# An antibody Fv against a Bacillales single-stranded DNA-binding protein

The starting design is an antibody Fv that sits across helices and an adjoining loop of a single-stranded DNA-binding protein from Bacillales.

Target: MDCLKLAIQEVENLNPGEMFLVKDLFKGYEWNRLAIGDRRSLGALFLHEVKYGELSGVIEIGIKSSANQQQYKKR

Starting design: VH: QVQLVQSGAEVKKPGASVKVSCKAFGYTDPYYSFHWVRQAPGQGLEWVGWIIFIVGLTKYAQKFQGRVTMTRDTSISTAYMELSRLRSDDTAVYYCARPVPDPDGKLSYVWGQGTMVTVSS VL: DIQMTQSPSSVSASVGDRVTIACRASQDIYGDLNWYQQRPGKAPQLLIYAASNRASGVPSRFSGSGSGTDFTLTINSLQPEDFATYYCQQYYLGTRTFGGGTKLEIK

Predicted starting complex, target first:
């Protein structure tokens, strides 16, 4: 849950037009310290906030990255 | 059926604080936000802020930044809004609301009954 | 915060008339706009979301249109129960701002 809050807050630092993955909202070593189950939970909860929550200025990009991660764009 | 029940009316003096509660009954999705909206007598609607219930993340309208605090207690399905340093133009009905998707996937909102806060000397 | 300008502030119309209410945003909000109906003494109710989608249970005589900065709510064939105040609300990037409202008086 703390990592979801941090991810949502970090979106405010993105410029309009920037594309990103949820992992890009963290330093690499911070992301690598998360357990795989926590990364999956974070991904699902972040997507929920994009689709149904308060991240309305973030859109899903319909094609996943080469590593099969959901891509997003800040509008 | 989701229902939101708010705390009762309050009469406050200028300079005091008020804390309004909003308890959710029925099936609720903890990932949806609670919104607070106020309406002064004879006036339009004014958004105060929201709280994402599960994580406690808040956003406030610029006008209220520094005077409003929104919190929640997940164990009793209750959201709170506290407004400090009250002045007479804070006199309003304060509503809580939250989104509820219906079976068709269409959006709806459930609203509390409103809480009248009167600020007078 | 994004400013929302709503016009007219009031309108008087007869049952069966078509009424158009406008809302303008101070910046591009794409389609992130809701419309609400508030009857006297009641809490507001969601009418239109995402600029053009009717909320659950909303009659087809209500329609929303627009994108970017300019939005319109249209009520076709006014009914006596449509006597209310109507508000637009932007929700772009999580902030919310209501328009000033349009009071619709029937007769």
């Amino acid at each position: 849950m703390d990592c979801l809050k941090l991810a949502i807050q970090e979106v405010e630092n993105l410029n309009p037009g920037e594309m990103f993955l949820v992992k890009d909202l963290f330093k690499g070593y911070e992301w690598n310290r998360l357990a795989i189950g926590d990364r999956r939970s974070l991904g699902a909860l972040f997507l929920h906030e994009v689709k149904y929550g308060e991240l309305s200025g973030v859109i899903e990009i319909g094609i996943k990255s080469s590593a099969n991660q959901q891509q997003y764009k800040k509008r | 059926q989701v229902q939101l029940v708010q705390s009762g009316a309050e009469v406050k003096k200028p300079g005091a604080s008020v804390k309004v509660s909003c308890k959710a009954f029925g099936y609720t999705d903890p990932y949806y936000s609670f919104h607070w909206v106020r309406q002064a007598p004879g006036q339009g609607l004014e958004w105060v802020g929201w709280i994402i219930f599960i994580v406690g993340l808040t956003k406030y309208a610029q006008k209220f930044q520094g005077r409003v605090t929104m919190t929640r207690d997940t164990s009793i399905s209750t959201a709170y809004m506290e407004l400090s340093r009250l002045r007479s133009d804070d006199t309003a009905v304060y509503y809580c609301a939250r989104p509820v998707p219906d079976p068709d996937g269409k959006l709806s909102y459930v609203w509390g009954q409103g809480t009248m806060v009167t600020v007078s000397s | 915060d994004i400013q929302m300008t709503q016009s007219p502030s009031s309108v008087s119309a007869s049952v069966g008339d078509r009424v158009t209410i406008a809302c303008r945003a101070s910046q591009d909000i794409y389609g992130d706009l809701n419309w609400y109906q508030q009857r006297p003494g009641k809490a507001p109710q969601l009418l239109i979301y995402a600029a053009s989608n009717r909320a659950s249970g909303v009659p087809s005589r209500f329609s929303g249109s627009g994108s970017g900065t300019d939005f319109t709510l249209t009520i076709n064939s006014l009914q006596p129960e449509d006597f209310a105040t109507y508000y637009c609300q932007q929700y772009y990037l999580g902030t919310r701002t209501f328009g000033g409202g349009t009071k619709l008086e029937i007769k």

Every verdict on binding, like every structure, comes from computation rather than measurement. Numbering is sequential along each chain. Binder residues are marked VH or VL, and unmarked residues belong to the target.

At the centre, the target's loop residue E54 takes hydrogen bonds from VH S33, VH H35 and VH W50, and a salt bridge from VL R96. On one side, VH V55 and VH L57 lie along the target's N-terminal stretch, and VH K59 pairs with E12. On the other, VL D32 pairs with R75. Each round modifies the reference, the best design so far.

## The VH loops and the surroundings of E54

Round 1 combines VH Y31F, VH Y32A, VH V55Y and VL Y30V, giving a far poorer predicted binder. The original residues rest against L45, H48 and Y52, M1 and L4, and R75, respectively. The variant cannot be placed reliably, so its contacts offer no explanation.

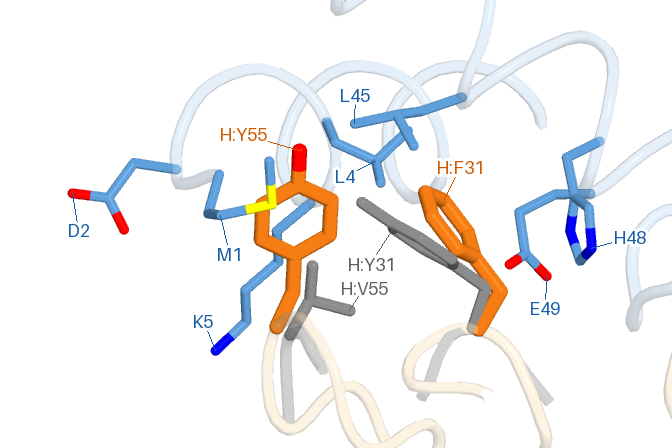
VH Y31F and VH V55Y overlaid on the reference pose near target M1, L4 and L45, with old side chains gray, new ones orange and target residues blue. Throughout, dashed lines are the polar contacts of just the one model drawn; the discussion ignores those that don't recur across predictions.

In round 2, VH Y31N and VH S33R are predicted to diminish binding sharply. No dependable pose emerges. The tyrosine lying on L45 is gone, and arginine, despite its complementary charge, may be too long for the place where serine bonds to E54.

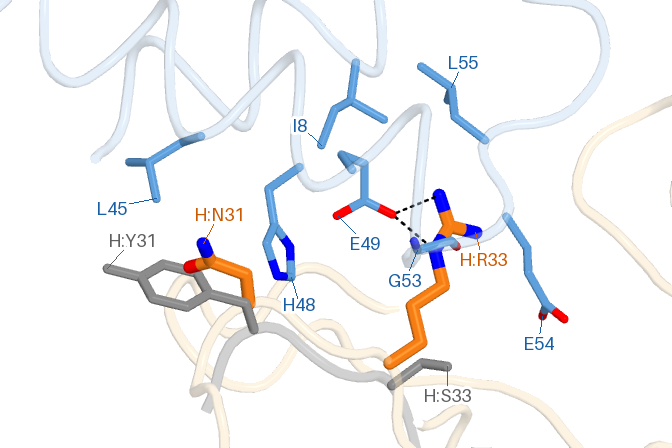
VH Y31N and VH S33R near target L45, H48 and E54.

Round 3 pairs VH Y31K with VL Y92G and yields a better predicted binder, the new reference. Lysine keeps the L45 contact and adds H48, plausibly through its long, flexible stem, while VH I54 meets M1. Glycine gives up a hydrogen bond to the R75 backbone and most contact with G57, so these appear dispensable.

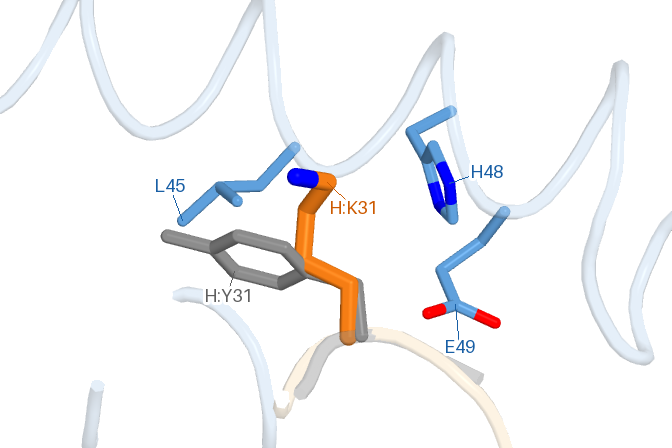
VH Y31K beside target L45, H48 and E49.

Round 4 brings VH W50K, VH V55I, VL D32T and VL G94W, which together are expected to hurt badly. The variant has no trustworthy pose. Removing both the tryptophan that cradles E54 and the aspartate that pairs with R75 is a plausible cause.

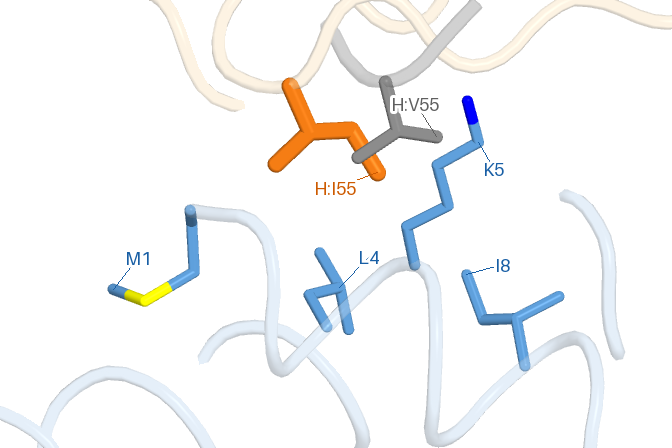
VH V55I beside target L4, K5 and I8.

With VH I52F, VL D32K, VL G94E and VL R96S, round 5 produces a much poorer predicted binder. Its placement is uncertain, but the charges suggest why it suffers: in the reference pose, lysine would face R75, and E54 would lose its arginine partner while gaining an acidic neighbour.

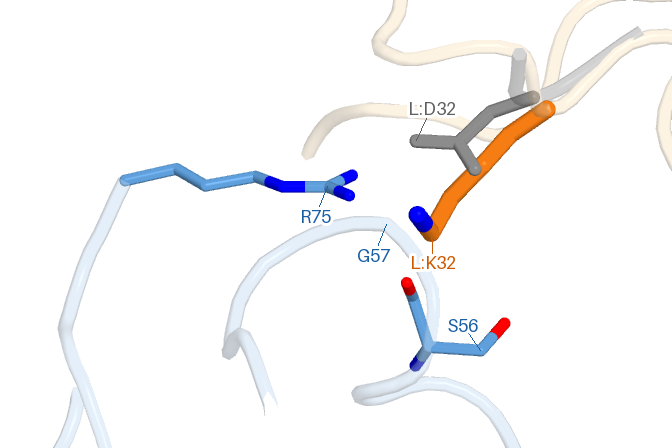
VL D32K overlaid on the reference pose near target S56, G57 and R75.

Round 6, VH Y32H with VH I52H, is predicted to diminish binding greatly. VH H32 only grazes H48, where tyrosine lay snugly. VH H52 bonds to E49 instead of packing against E54, and the new polar contact apparently fails to repay the lost packing.

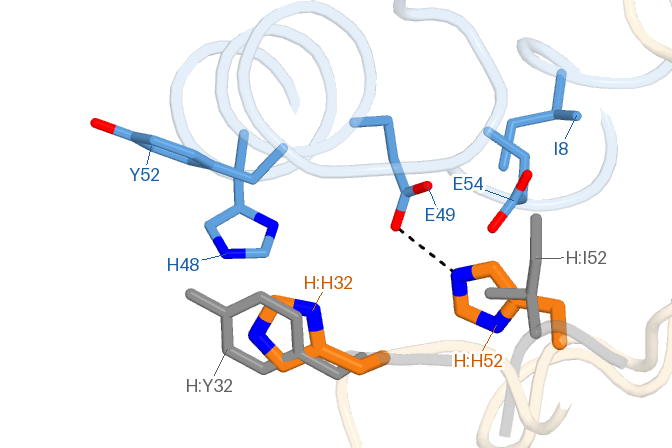
VH I52H and VH Y32H near target H48, E49 and E54.

## The helical surface and VL CDR3

Round 7 introduces VH I54Y, VH V55I, VH P101Y and VL G94M, a set predicted to boost binding and carried forward. VH Y54 extends from M1 to L4 and L45, although VH K31 lets go of L45. VH I55 adds M1, VH Y101 reaches Y52, and VL M94 covers E12, L55 and V58 where glycine offered almost nothing. Fuller coverage of nonpolar surface probably helps, but no substitution can be singled out.

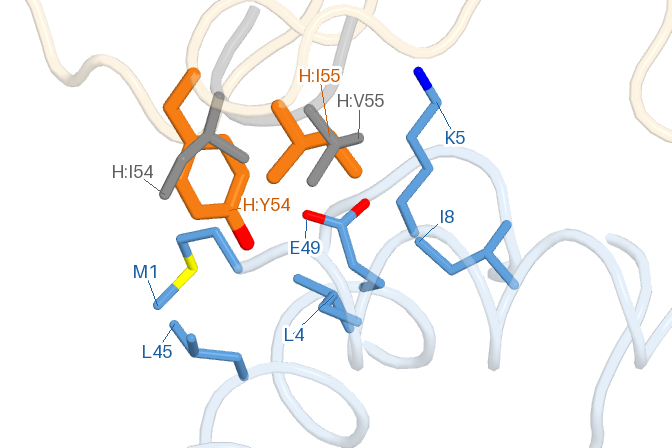
VH V55I and VH I54Y near target M1, L4 and L45.

In round 8, VL L93T alone is expected to help, and it joins the reference. Both side chains merely brush V58, so the effect seems indirect. The smaller, branched threonine may reseat the loop: VL M94 trades V58 for V11, and VL R96 gains a hydrogen bond to the E54 backbone.

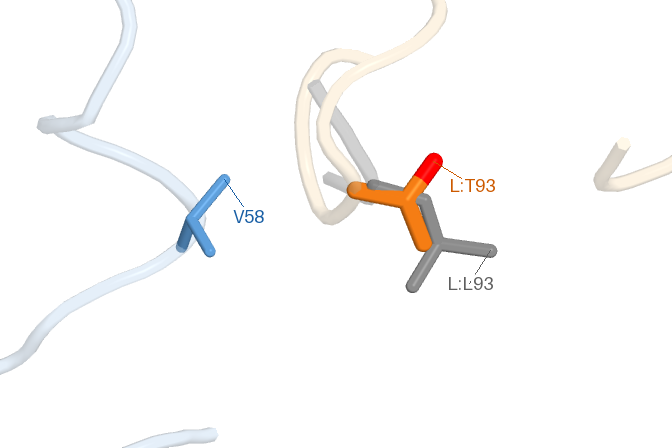
VL L93T beside target V58.

## The R75 edge and the VH loops

Round 9 tests VL G31E, which leaves predicted binding about the same and is not kept. Glutamate forms a salt bridge with R75 that glycine could not, while VH I55 loses M1. Since R75 already pairs with VL D32, a second acid may add little.

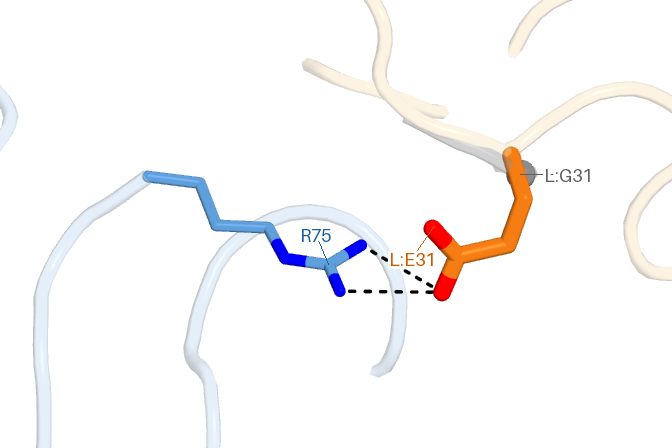
VL G31E beside target R75.

VH W50H and VH Y54W make round 10 a poorer predicted binder. Histidine still lies against E54. Tryptophan covers L4 and L45 but lacks the hydrogen bond to E49 that tyrosine makes in the reference. VL R96 also loses its backbone bond to E54, suggesting that polar detail matters even when rings stay in contact.

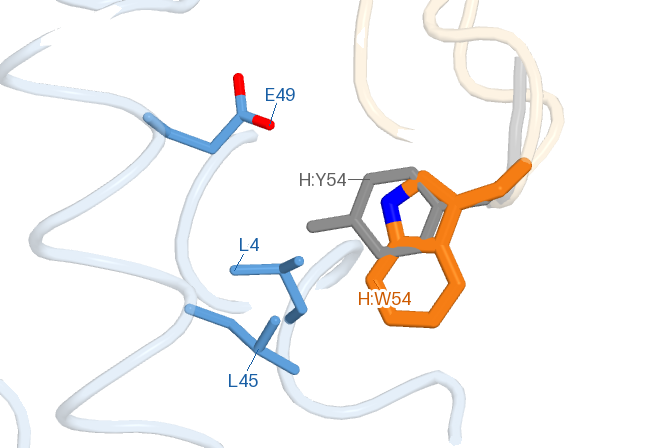
VH Y54W beside target L4, L45 and E49.

Round 11, VH D104L, makes no real difference to predicted binding, and the reference stands. Neither residue touches the target steadily, which probably explains why exchanging charge for hydrocarbon is tolerated.

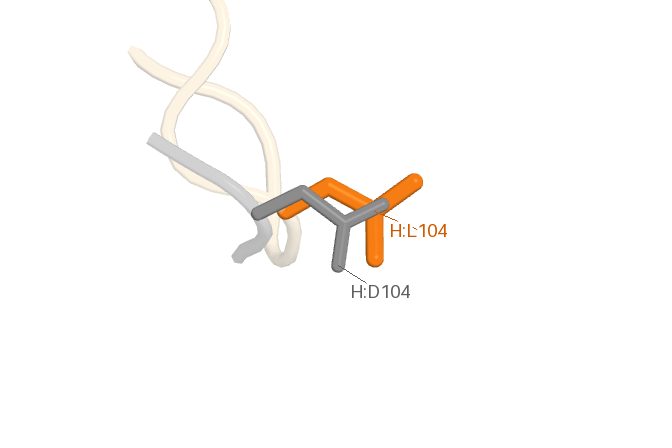
VH D104L, with no target residue close enough to draw.

In round 12, VH P99S is expected to be neutral and is left behind. Neither residue at this CDR3 position engages the target. VH Y32 loses contact with H48 at no evident cost.

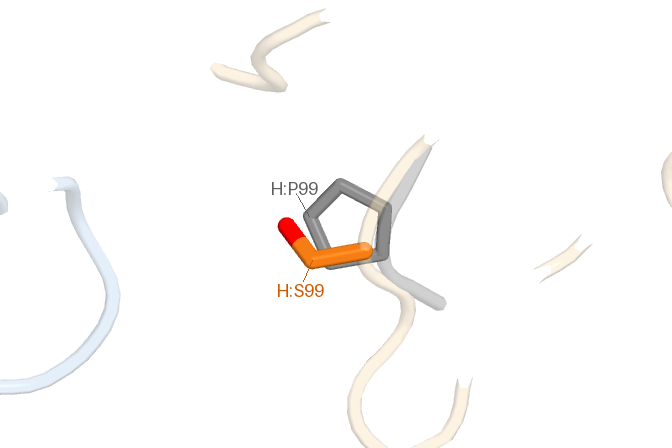
VH P99S, with no target residue within drawing range.

## The partners of E54 and R75

Round 13 combines VH W50K, VH K59Y, VL G92M and VL R96N, and is predicted to diminish binding severely. VH K50 takes over the salt bridge and backbone bond to E54 that VL R96 supplied, and the VL M92 backbone bonds to that of G57. However, the tryptophan's packing is gone, and VH Y59 cannot preserve the salt bridge to E12. The replacement bonds seem insufficient to cover these losses.

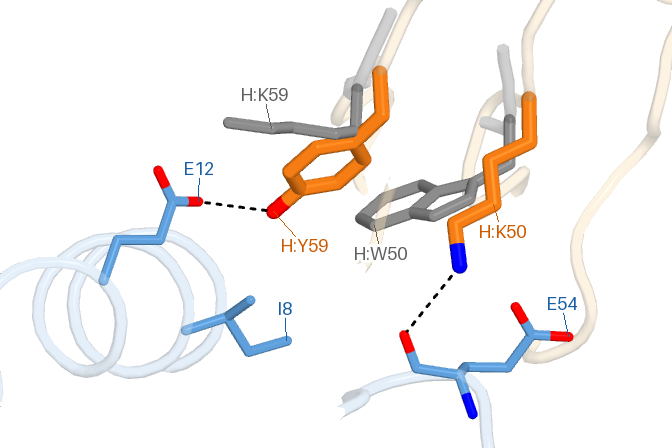
VH W50K and VH K59Y near target I8, E12 and E54.

Round 14 joins VH F34I, VL G31E and VL L33V in a better predicted binder, which becomes the reference. Only the glutamate touches the target, again pairing with R75. Because it was neutral alone, the gain probably involves one or both other substitutions, perhaps through altered support beneath the loops. Packing appears between VH K31 and L45, VH H35 and E54, and VL M94 and I8, while VH Y32 leaves H48 and VH I52 leaves E54.

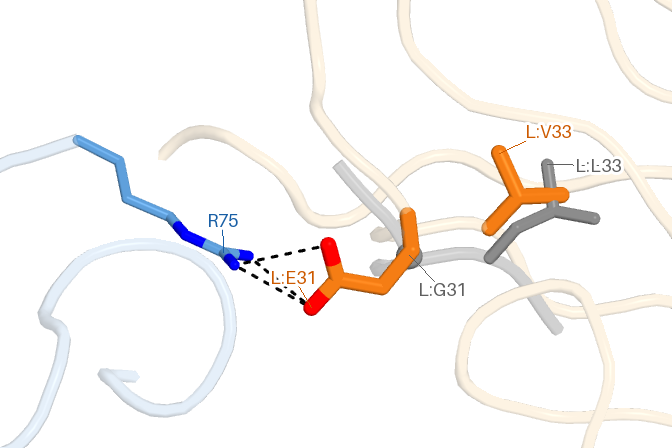
VL G31E and VL L33V with target R75.

In round 15, VL M94W and VL R96K are expected to hurt. Tryptophan retains methionine's contacts and adds V58. Lysine keeps the salt bridge to E54 but not the backbone bond, and VL E31 parts from R75. Arginine's broad, hydrogen-bonding head may matter beyond its charge, though the bulkier neighbour could also be responsible.

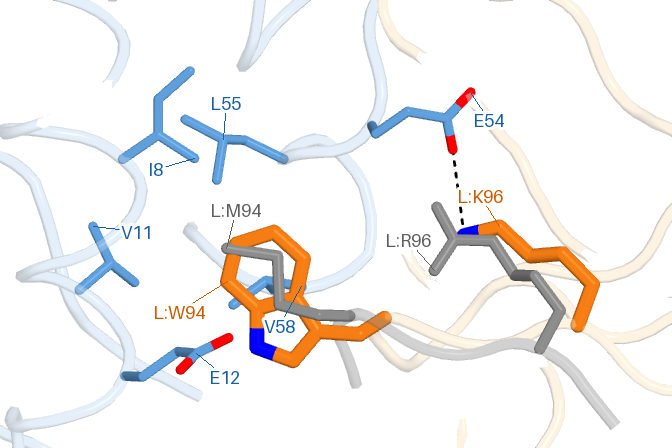
VL M94W and VL R96K near target I8, E54 and V58.

## The flanks of the site

Round 16 applies VH K31I, VH Y101R and VL D32Y, and the result is a poorer predicted binder. Isoleucine holds H48 but loses L45, while arginine still meets Y52. VL Y32 spreads over S56, G57 and R75 and hydrogen-bonds to the last, yet both salt bridges to R75 disappear. That arginine may prefer a charged partner.

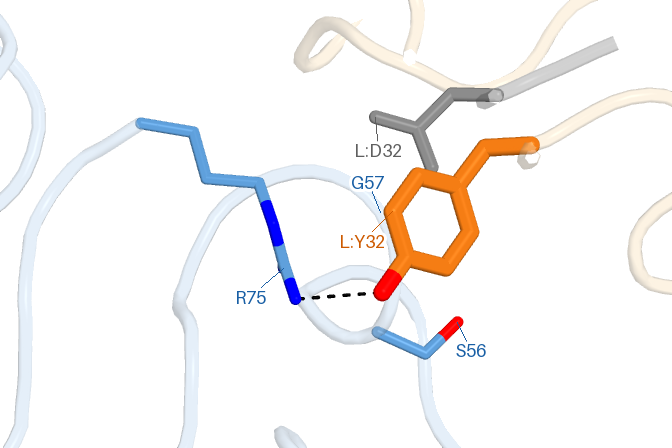
VL D32Y beside target S56, G57 and R75.

The round 17 pair, VH Y54N and VL Y91L, is predicted to diminish binding. Asparagine loses the tyrosine's hold on L4, L45 and E49, and leucine scarcely reaches G57. Both replacements are probably too short to span the gaps that the rings filled.

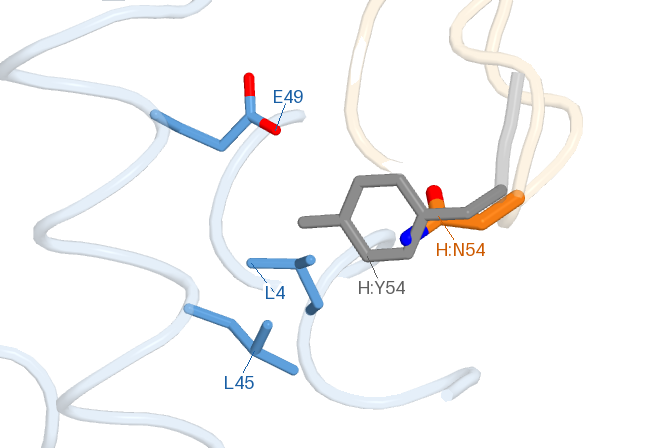
VH Y54N near target L4, L45 and E49.

Round 18 makes VH K31T, VH W50Q, VH L57Y and VL T93N, a combination expected to hurt greatly. No reliable pose is found. The substitutions replace side chains resting on L45 and H48, on E54, and on K5, I8 and Q9, so the blame cannot be apportioned.

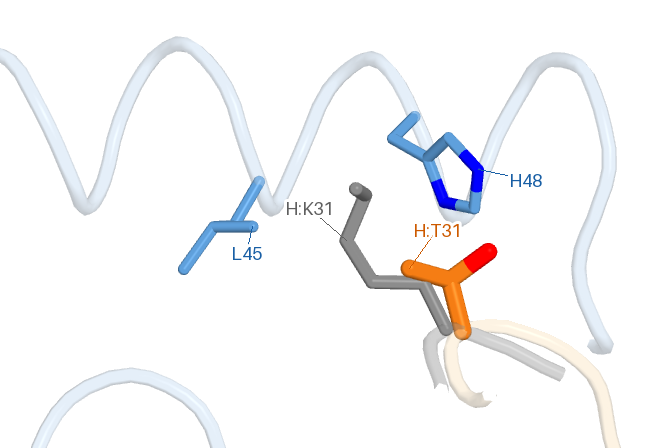
VH K31T overlaid on the reference pose near target L45 and H48.

## The interface as a whole

The best design is that of round 14, a far better predicted binder than the start, with a confidently modelled interface. Its VH carries Y31K, F34I, I54Y, V55I and P101Y, and its VL carries G31E, L33V, Y92G, L93T and G94M.

Final design: VH: QVQLVQSGAEVKKPGASVKVSCKAFGYTDPKYSIHWVRQAPGQGLEWVGWIIFYIGLTKYAQKFQGRVTMTRDTSISTAYMELSRLRSDDTAVYYCARPVYDPDGKLSYVWGQGTMVTVSS VL: DIQMTQSPSSVSASVGDRVTIACRASQDIYEDVNWYQQRPGKAPQLLIYAASNRASGVPSRFSGSGSGTDFTLTINSLQPEDFATYYCQQYGTMTRTFGGGTKLEIK

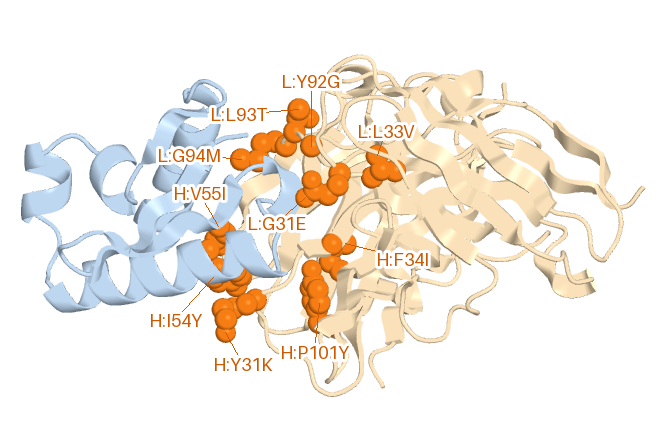
The final complex, with the target pale blue, the binder pale orange and side chains that differ from the start as orange spheres.

The predictions favor a binder that encloses E54 with a small hydroxyl at VH 33, histidine at VH 35, tryptophan at VH 50 and arginine at VL 96. Complementary charges flank this centre, with lysine at VH 59 facing E12 and aspartate at VL 32 facing R75.

Along the helices, they favor side chains that reach and cover the surface: tyrosine at VH 54 for L4, L45 and E49, tyrosine at VH 101 for Y52, lysine at VH 31, aliphatic residues at VH 55 and VH 57, and methionine at VL 94. Most of these preferences are inferred from grouped substitutions, and only threonine at VL 93 is predicted to help in isolation.

The changes to avoid are those that disturb the partners of E54, remove the flanking charge pairs or replace the tyrosine at VH 54. Every variant that does so is a poorer predicted binder, even when it makes new contacts elsewhere.